User: How does this starting nanobody sit on its target, a bacterial DUF1330 domain-containing protein?
Target: MGVIMRIIQQFDPAYEREFMALEKQFDALEKQRPDYPKGKRMQPISGGEPAHSLIWQYEFPDLETAYQTLNFFSGDDGHEDLFRQQVAFIRLVKIEFYKSLDF
Nanobody: EVQLVESGGGQVETGGSLRLSCQASGSLDDINLVAWFRQRPGKEREFVATIMRLFDRITYGSSVKGRFTISRDNAKSTVYLQMNSLKPEDTAVYYCYAVTEVGYSWGQGTQVTVSS

Predicted complex (target, then binder):
């Protein structure tokens, strides 16, 4: 049974262009590297998160693998370089884990 | 909303050390990310260092890596920036920045002046 990790970031709406440009670079990095999870990026249309949120989501085989991936991001120079640029635009951050249910 | 108070700034000679403090109004367990930024005269704010709660992920700006150390003391609800081997180009107002699950806050800033 898999585990879905969801990273939710609210960004400053005044810097939406800059935030999305960085997210495109994260996406390119992910696609270039076979060792990166190819997460799905979403913006809310409705629900509990405001529209100026970016949601990145990926399903891992278990919680341990999801945690290992987060540790991997913090050790990767390409990812850290982009994160350094993005921090000033982040206004709220949540990391959530969901159990995939197989009925 | 979390309140942040910076302290520890001052004047120091080149090669000297200072420790900045950022005291938060609530538990650091409720803060997902704490960062230090600085604004040098005539420049935009620039990233200095960050510490994330969930993984103790620490990231430094390239110009300070190896000289500055970010850390936290949960008992005092305080994040520190130890600044060693200071250079005149480190002269700036240093700001603490915090992000939670419900919002964000900037501190008021503390001046660091590094003299030749």
């Amino acid at each position: 049974m898999g585990v879905i990790m969801r990273i939710i970031q609210q960004f400053d709406p005044a810097y939406e262009r800059e935030f999305m440009a960085l997210e495109k670079q994260f996406d390119a990095l992910e696609k270039q590297r076979p060792d990166y999870p190819k997460g799905k990026r979403m913006q809310p249309i409705s629900g509990g998160e405001p529209a100026h949120s970016l949601i990145w989501q990926y399903e891992f085989p278990d919680l341990e693998t999801a945690y290992q991936t987060l540790n991997f991001f913090s050790g990767d120079d390409g990812h850290e370089d982009l994160f350094r640029q993005q921090v000033a635009f982040i206004r709220l951050v949540k990391i959530e884990f969901y159990k995939s249910l197989d009925f | 909303e979390v309140q942040l108070v910076e302290s520890g700034g001052g004047q120091v000679e080149t090669g000297g050390s200072l420790r900045l403090s950022c005291q938060a109004s609530g538990s650091l367990d409720d803060i997902n990310l704490v960062a230090w930024f600085r604004q040098r005269p005539g420049k935009e704010r620039e990233f200095v260092a960050t510490i994330m709660r969930l993984f103790d992920r620490i990231t430094y700006g390239s110009s300070v890596k190896g000289r500055f150390t970010i850390s936290r003391d949960n008992a005092k609800s305080t994040v520190y920036l130890q600044m060693n081997s200071l250079k005149p180009e480190d002269t700036a107002v240093y700001y603490c920045y915090a992000v939670t699950e419900v919002g964000y806050s900037w501190g008021q800033g503390t001046q660091v002046t590094v003299s030749s």

Expert: Numbering each chain sequentially, the binder's CDR2 and framework lie against target helices, with Phe37 and Phe47 covering the target's Val87. CDR3 follows the target strand from Arg91 to Lys94. All structures and binding effects here are computed, and none has been tested experimentally.

User: The first round is N32G+F55K. Binder Asn32 touches target Val93, and Phe55 touches target Tyr67 and Leu70. What happens?

Expert: The variant is a much poorer predicted binder, with no reliable pose. Lost packing or the added charge could be responsible.

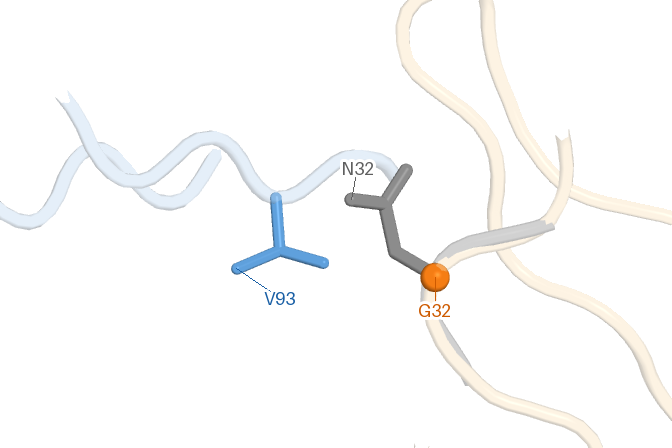
N32G near target Val93, overlaid on the baseline pose, with old side chains gray, new ones orange and target residues blue. In every panel, a dashed line is a polar contact in that particular model; the text counts only contacts that most of the models share.

User: What about L54I+D56G? Leu54 meets target Ile95, while Asp56 has no steady partner.

Expert: Predicted binding is essentially unchanged, so the baseline stays. Ile54 touches target Leu70 and Ile95, and Gly56 makes no lasting contact. The two similarly sized hydrocarbon side chains seem interchangeable here.

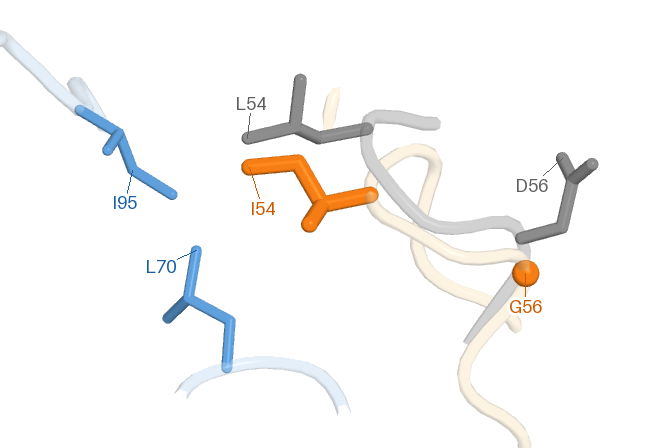
L54I+D56G with target Leu70 and Ile95.

User: And R57D+G103T? Arg57 rests on target Phe73, Ser74 and Phe83 and hydrogen-bonds to His79. Gly103 grazes target Arg91 and Leu92.

Expert: This gives a far poorer predicted binder that finds no dependable placement. Aspartate shortens the side chain and reverses its charge near target Glu80, a plausible cost, though Thr103 may contribute.

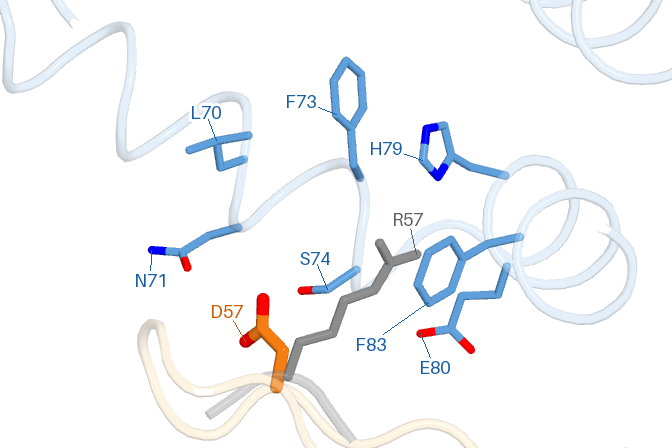
R57D overlaid on the baseline pose near target Phe73, His79 and Glu80.

User: Next is M52F+L54F+V102T. Met52 contacts target Phe83, Leu54 contacts target Ile95, and Val102 brushes target Leu92.

Expert: The result is a better predicted binder and becomes the baseline. Phe52 meets target Val93 and Ile95, Phe54 retains Ile95, and Thr102 still only brushes Leu92. The rings may cover this hydrophobic strand more fully, but no substitution earns individual credit.

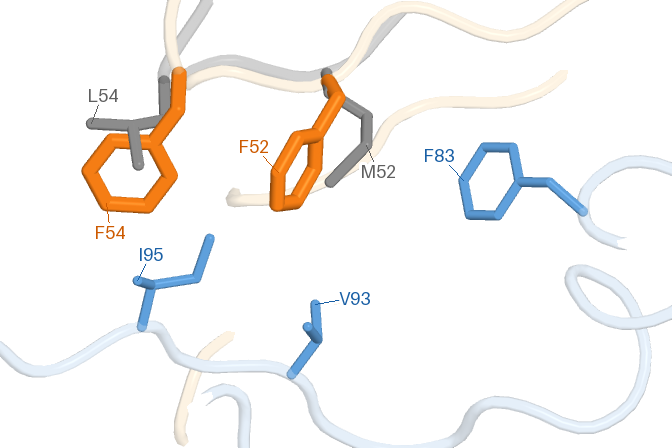
M52F+L54F with target Phe83, Val93 and Ile95.

User: How does F55N+E101D fare? Phe55 now lies against target Tyr67, Leu70 and Asn71, and Glu101 against target Lys94.

Expert: It is a better predicted binder, and both substitutions carry forward. Asn55 touches target Leu70 and hydrogen-bonds to its backbone and to Ser74. Asp101 keeps target Lys94, which Phe54 now also reaches, while Thr59 loses target Glu80. The new hydrogen bonds may help, although Asp101 could too.

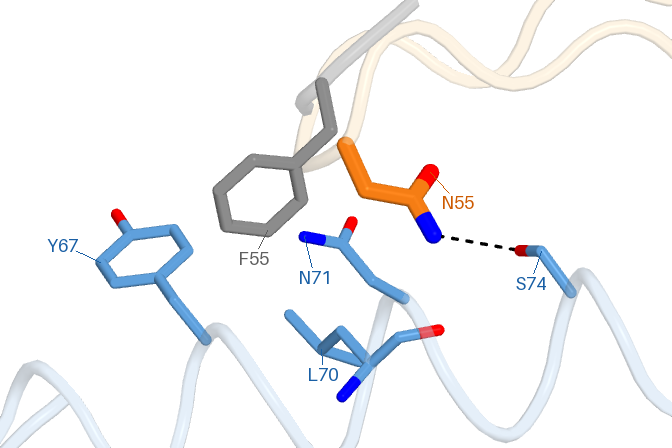
F55N with target Tyr67, Leu70, Asn71 and Ser74.

User: What does F54I do, given that Phe54 sits on target Lys94 and Ile95?

Expert: It makes a much poorer predicted binder, without a trustworthy pose. Isoleucine could replace leucine earlier, but apparently cannot replace the broad ring in this design.

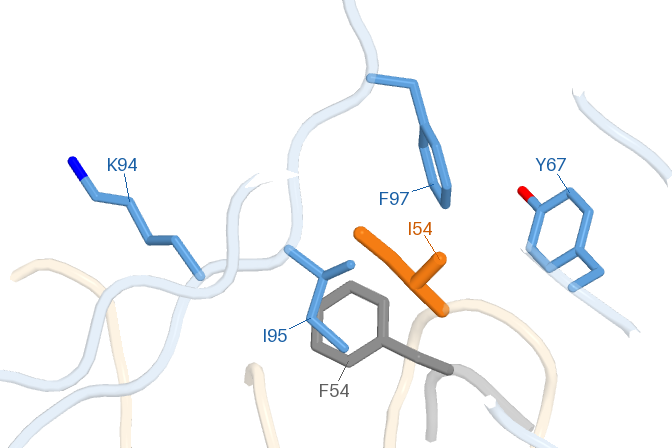
F54I with target Tyr67, Lys94, Ile95 and Phe97.

User: And F54I+D56G, replacing that same ring along with the unpartnered Asp56?

Expert: Again, a far poorer predicted binder. Ile54 touches target Tyr67, Leu70, Ile95 and Phe97, and Gly56 remains unengaged. Despite some gains elsewhere, Phe52 loses target Val93 and Val99 loses target Arg91, suggesting a weaker hold on the strand.

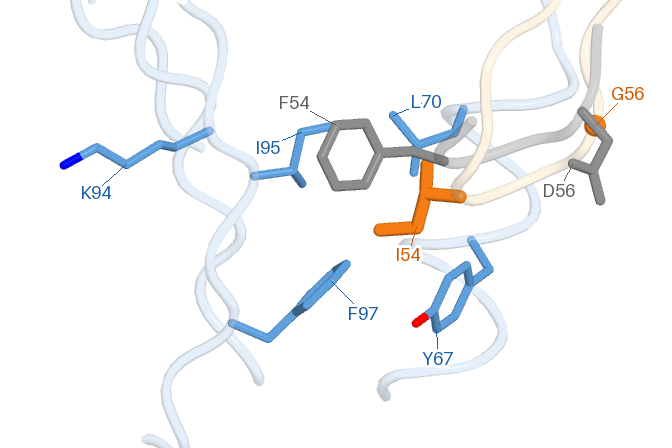
F54I+D56G with target Tyr67, Leu70, Ile95 and Phe97.

User: Consider F54I+N55F+R57I. Phe54 contacts target Lys94 and Ile95, Asn55 bonds to target Leu70 and Ser74, and Arg57 touches that serine.

Expert: The combination is a much poorer predicted binder and has no settled pose. F54I was already damaging alone, so the other substitutions are hard to judge.

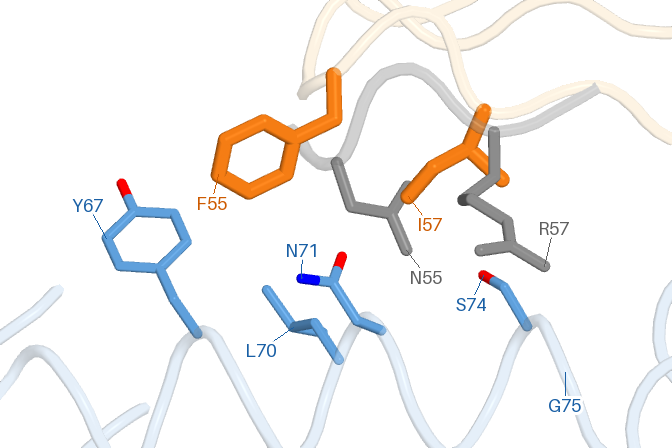
N55F and R57I overlaid on the baseline pose near target Leu70 and Ser74.

User: In CDR1, Leu33 rests on target Val87. What comes of L33F?

Expert: A poorer predicted binder. Phe33 keeps target Val87 and adds Ile90. Other contacts shift, with Phe52 losing target Val93 and Ile95 and Phe54 trading target Lys94 for Leu70. The bulkier side chain may push CDR2 away from the strand.

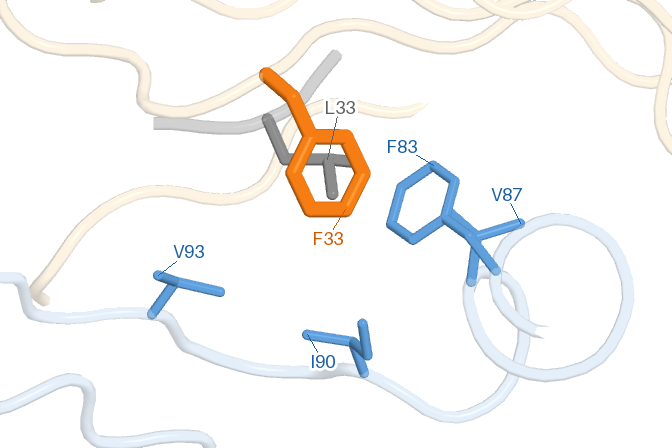
L33F with target Phe83, Val87, Ile90 and Val93.

User: What about F54M, at the residue touching target Lys94 and Ile95?

Expert: Methionine yields a far poorer predicted binder. It contacts target Tyr67, Ile95 and Phe97 but not Lys94. Even a new salt bridge from binder Lys65 to target Glu80 does not compensate, so a flexible chain seems an inadequate stand-in for the ring.

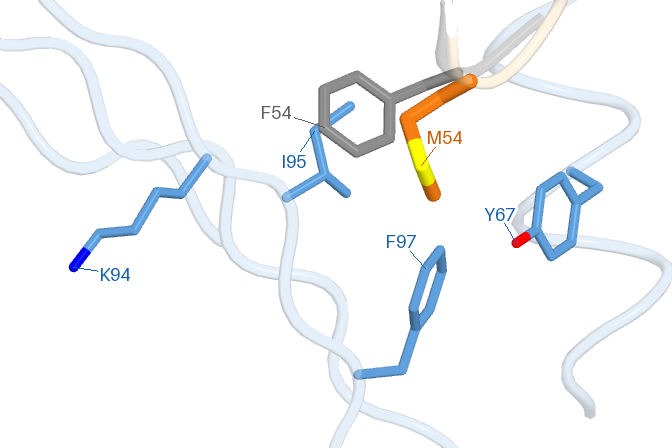
F54M with target Tyr67, Lys94, Ile95 and Phe97.

User: And L33M, replacing the leucine against target Val87?

Expert: That variant is a much poorer predicted binder, and its placement is uncertain. With phenylalanine also worse, leucine's compact, branched shape probably matters beyond its hydrophobicity.

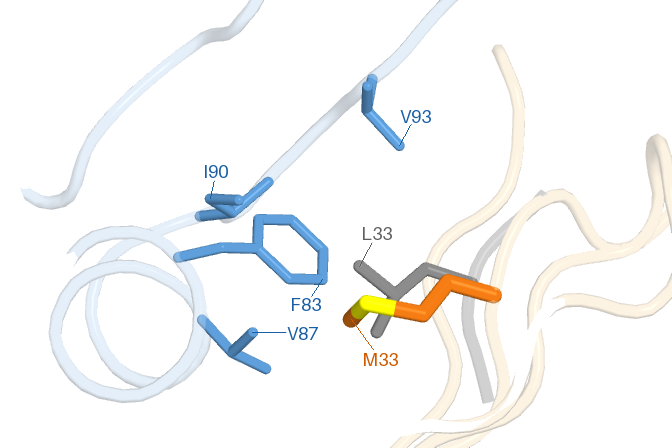
L33M overlaid on the baseline pose near target Phe83 and Val87.

User: Binder Val34 has no steady contact with the target. How does V34L turn out?

Expert: It is a better predicted binder and takes over as the baseline. Leu34 has no steady partner either, so contacts do not explain the gain. An effect on the nanobody's own packing is possible.

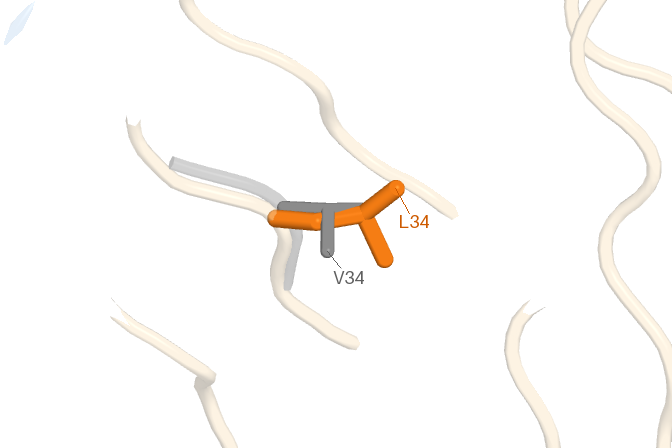
V34L, with no target residue close enough to draw.

User: Now N55F+R57I. Asn55 touches target Leu70 and bonds to its backbone, while Arg57 hydrogen-bonds to the target's Phe73 backbone and His79.

Expert: The pair makes a far poorer predicted binder. Phe55 lies on target Tyr67 and Leu70, and Ile57 touches target Ser74. Neither side chain can hydrogen-bond, which likely costs them on this partly polar surface.

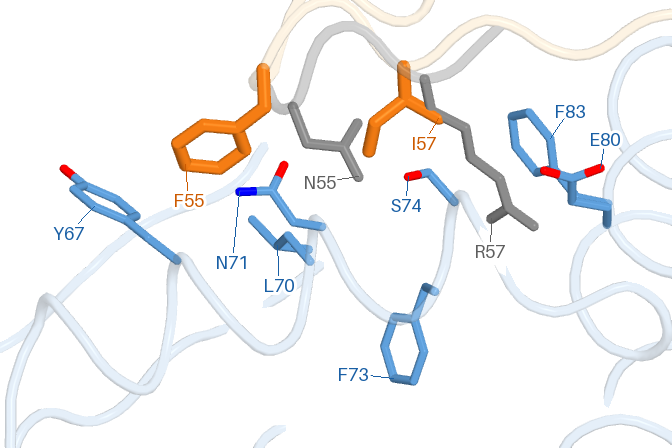
N55F+R57I with target Tyr67, Leu70, Phe73 and Ser74.

User: What of F54I+N55F+R57I on this baseline, changing those two hydrogen-bonding residues and the ring on target Lys94 and Ile95?

Expert: It remains a much poorer predicted binder, with no convincing pose. Leu34 apparently cannot offset losing both the ring and the polar groups.

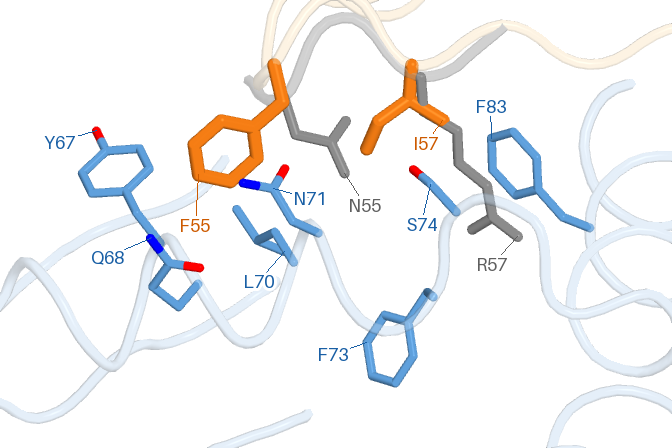
N55F and R57I overlaid on the baseline pose near target Leu70, Phe73 and Ser74.

User: And N55F+D56G? Asn55 bonds to the target's Leu70 backbone, and Asp56 still lacks a partner.

Expert: This too is a far poorer predicted binder. Phe55 meets target Tyr67 and Leu70, while Gly56 has no steady contact. The lost hydrogen bond is a likely cause even with Arg57 retained, though glycine might also loosen the loop.

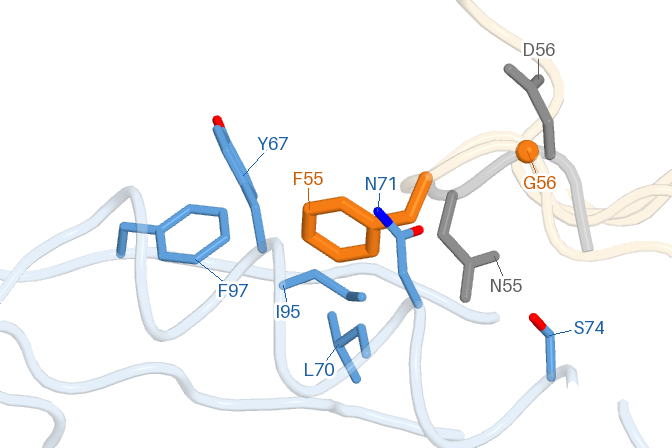
N55F+D56G with target Tyr67, Leu70, Asn71 and Ser74.

User: How about N55Y+R57K? Asn55 bonds to the target's Leu70 backbone, and Arg57 to the target's Phe73 backbone and His79.

Expert: Together they give a better predicted binder, the new baseline. Tyr55 nestles against target Leu70, Phe73, Ser74, His79 and Phe83 and hydrogen-bonds to His79. Lys57 lies on target Ser74 and Gly75. Phe52 trades target Ile95 for Phe83, Phe54 loses target Lys94, and Asp56 reaches target Asn71. Tyrosine may combine packing with a polar anchor in space that arginine vacates, but the two effects cannot be separated.

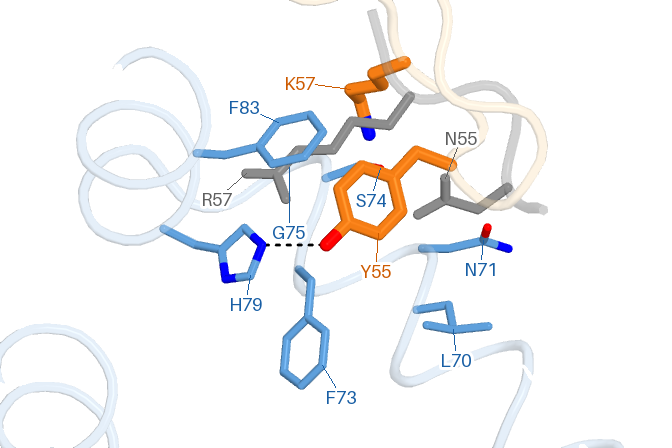
N55Y+R57K with target Leu70, Phe73, Ser74, His79 and Phe83.

User: Which design is best overall?

Expert: That one, a far better predicted binder than the start, with a confidently modelled interface. It carries V34L+M52F+L54F+F55Y+R57K+E101D+V102T.
Final sequence: EVQLVESGGGQVETGGSLRLSCQASGSLDDINLLAWFRQRPGKEREFVATIFRFYDKITYGSSVKGRFTISRDNAKSTVYLQMNSLKPEDTAVYYCYAVTDTGYSWGQGTQVTVSS

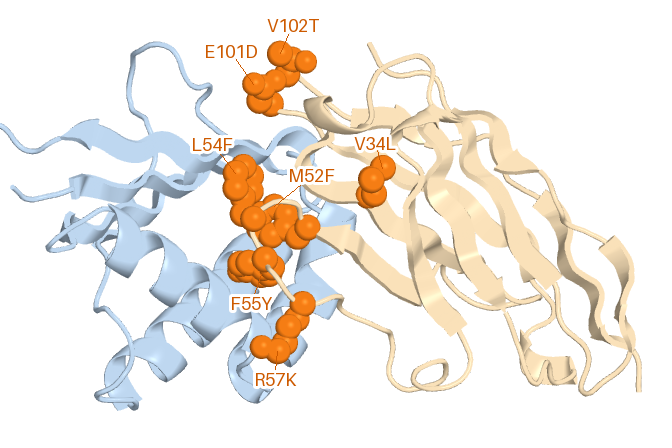
The final complex, with the target pale blue, the binder pale orange and changed side chains as orange spheres.

User: What does this target want from a binder?

Expert: The predictions favor hydrophobic cover for target Phe83, Val87, Val93 and Ile95, supplied by binder Leu33, Phe37, Phe47, Phe52 and Phe54. Around target Leu70 to His79, they favor a hydrogen-bonding side chain at binder position 55 and a long, positive one at 57, best as Tyr55 with Lys57. Binder Tyr60 bonds to target Arg84, while Tyr97, Val99, Thr100, Asp101 and Tyr104 hold the target from Ile90 to Lys94. Leucine is preferred at binder position 34, even without direct contact.

They disfavor replacing binder Leu33 with phenylalanine or methionine, replacing Phe54 with isoleucine or methionine, and combinations that strip the polar groups from positions 55 and 57 or make 57 acidic. Extra contacts alone do not ensure better predicted binding.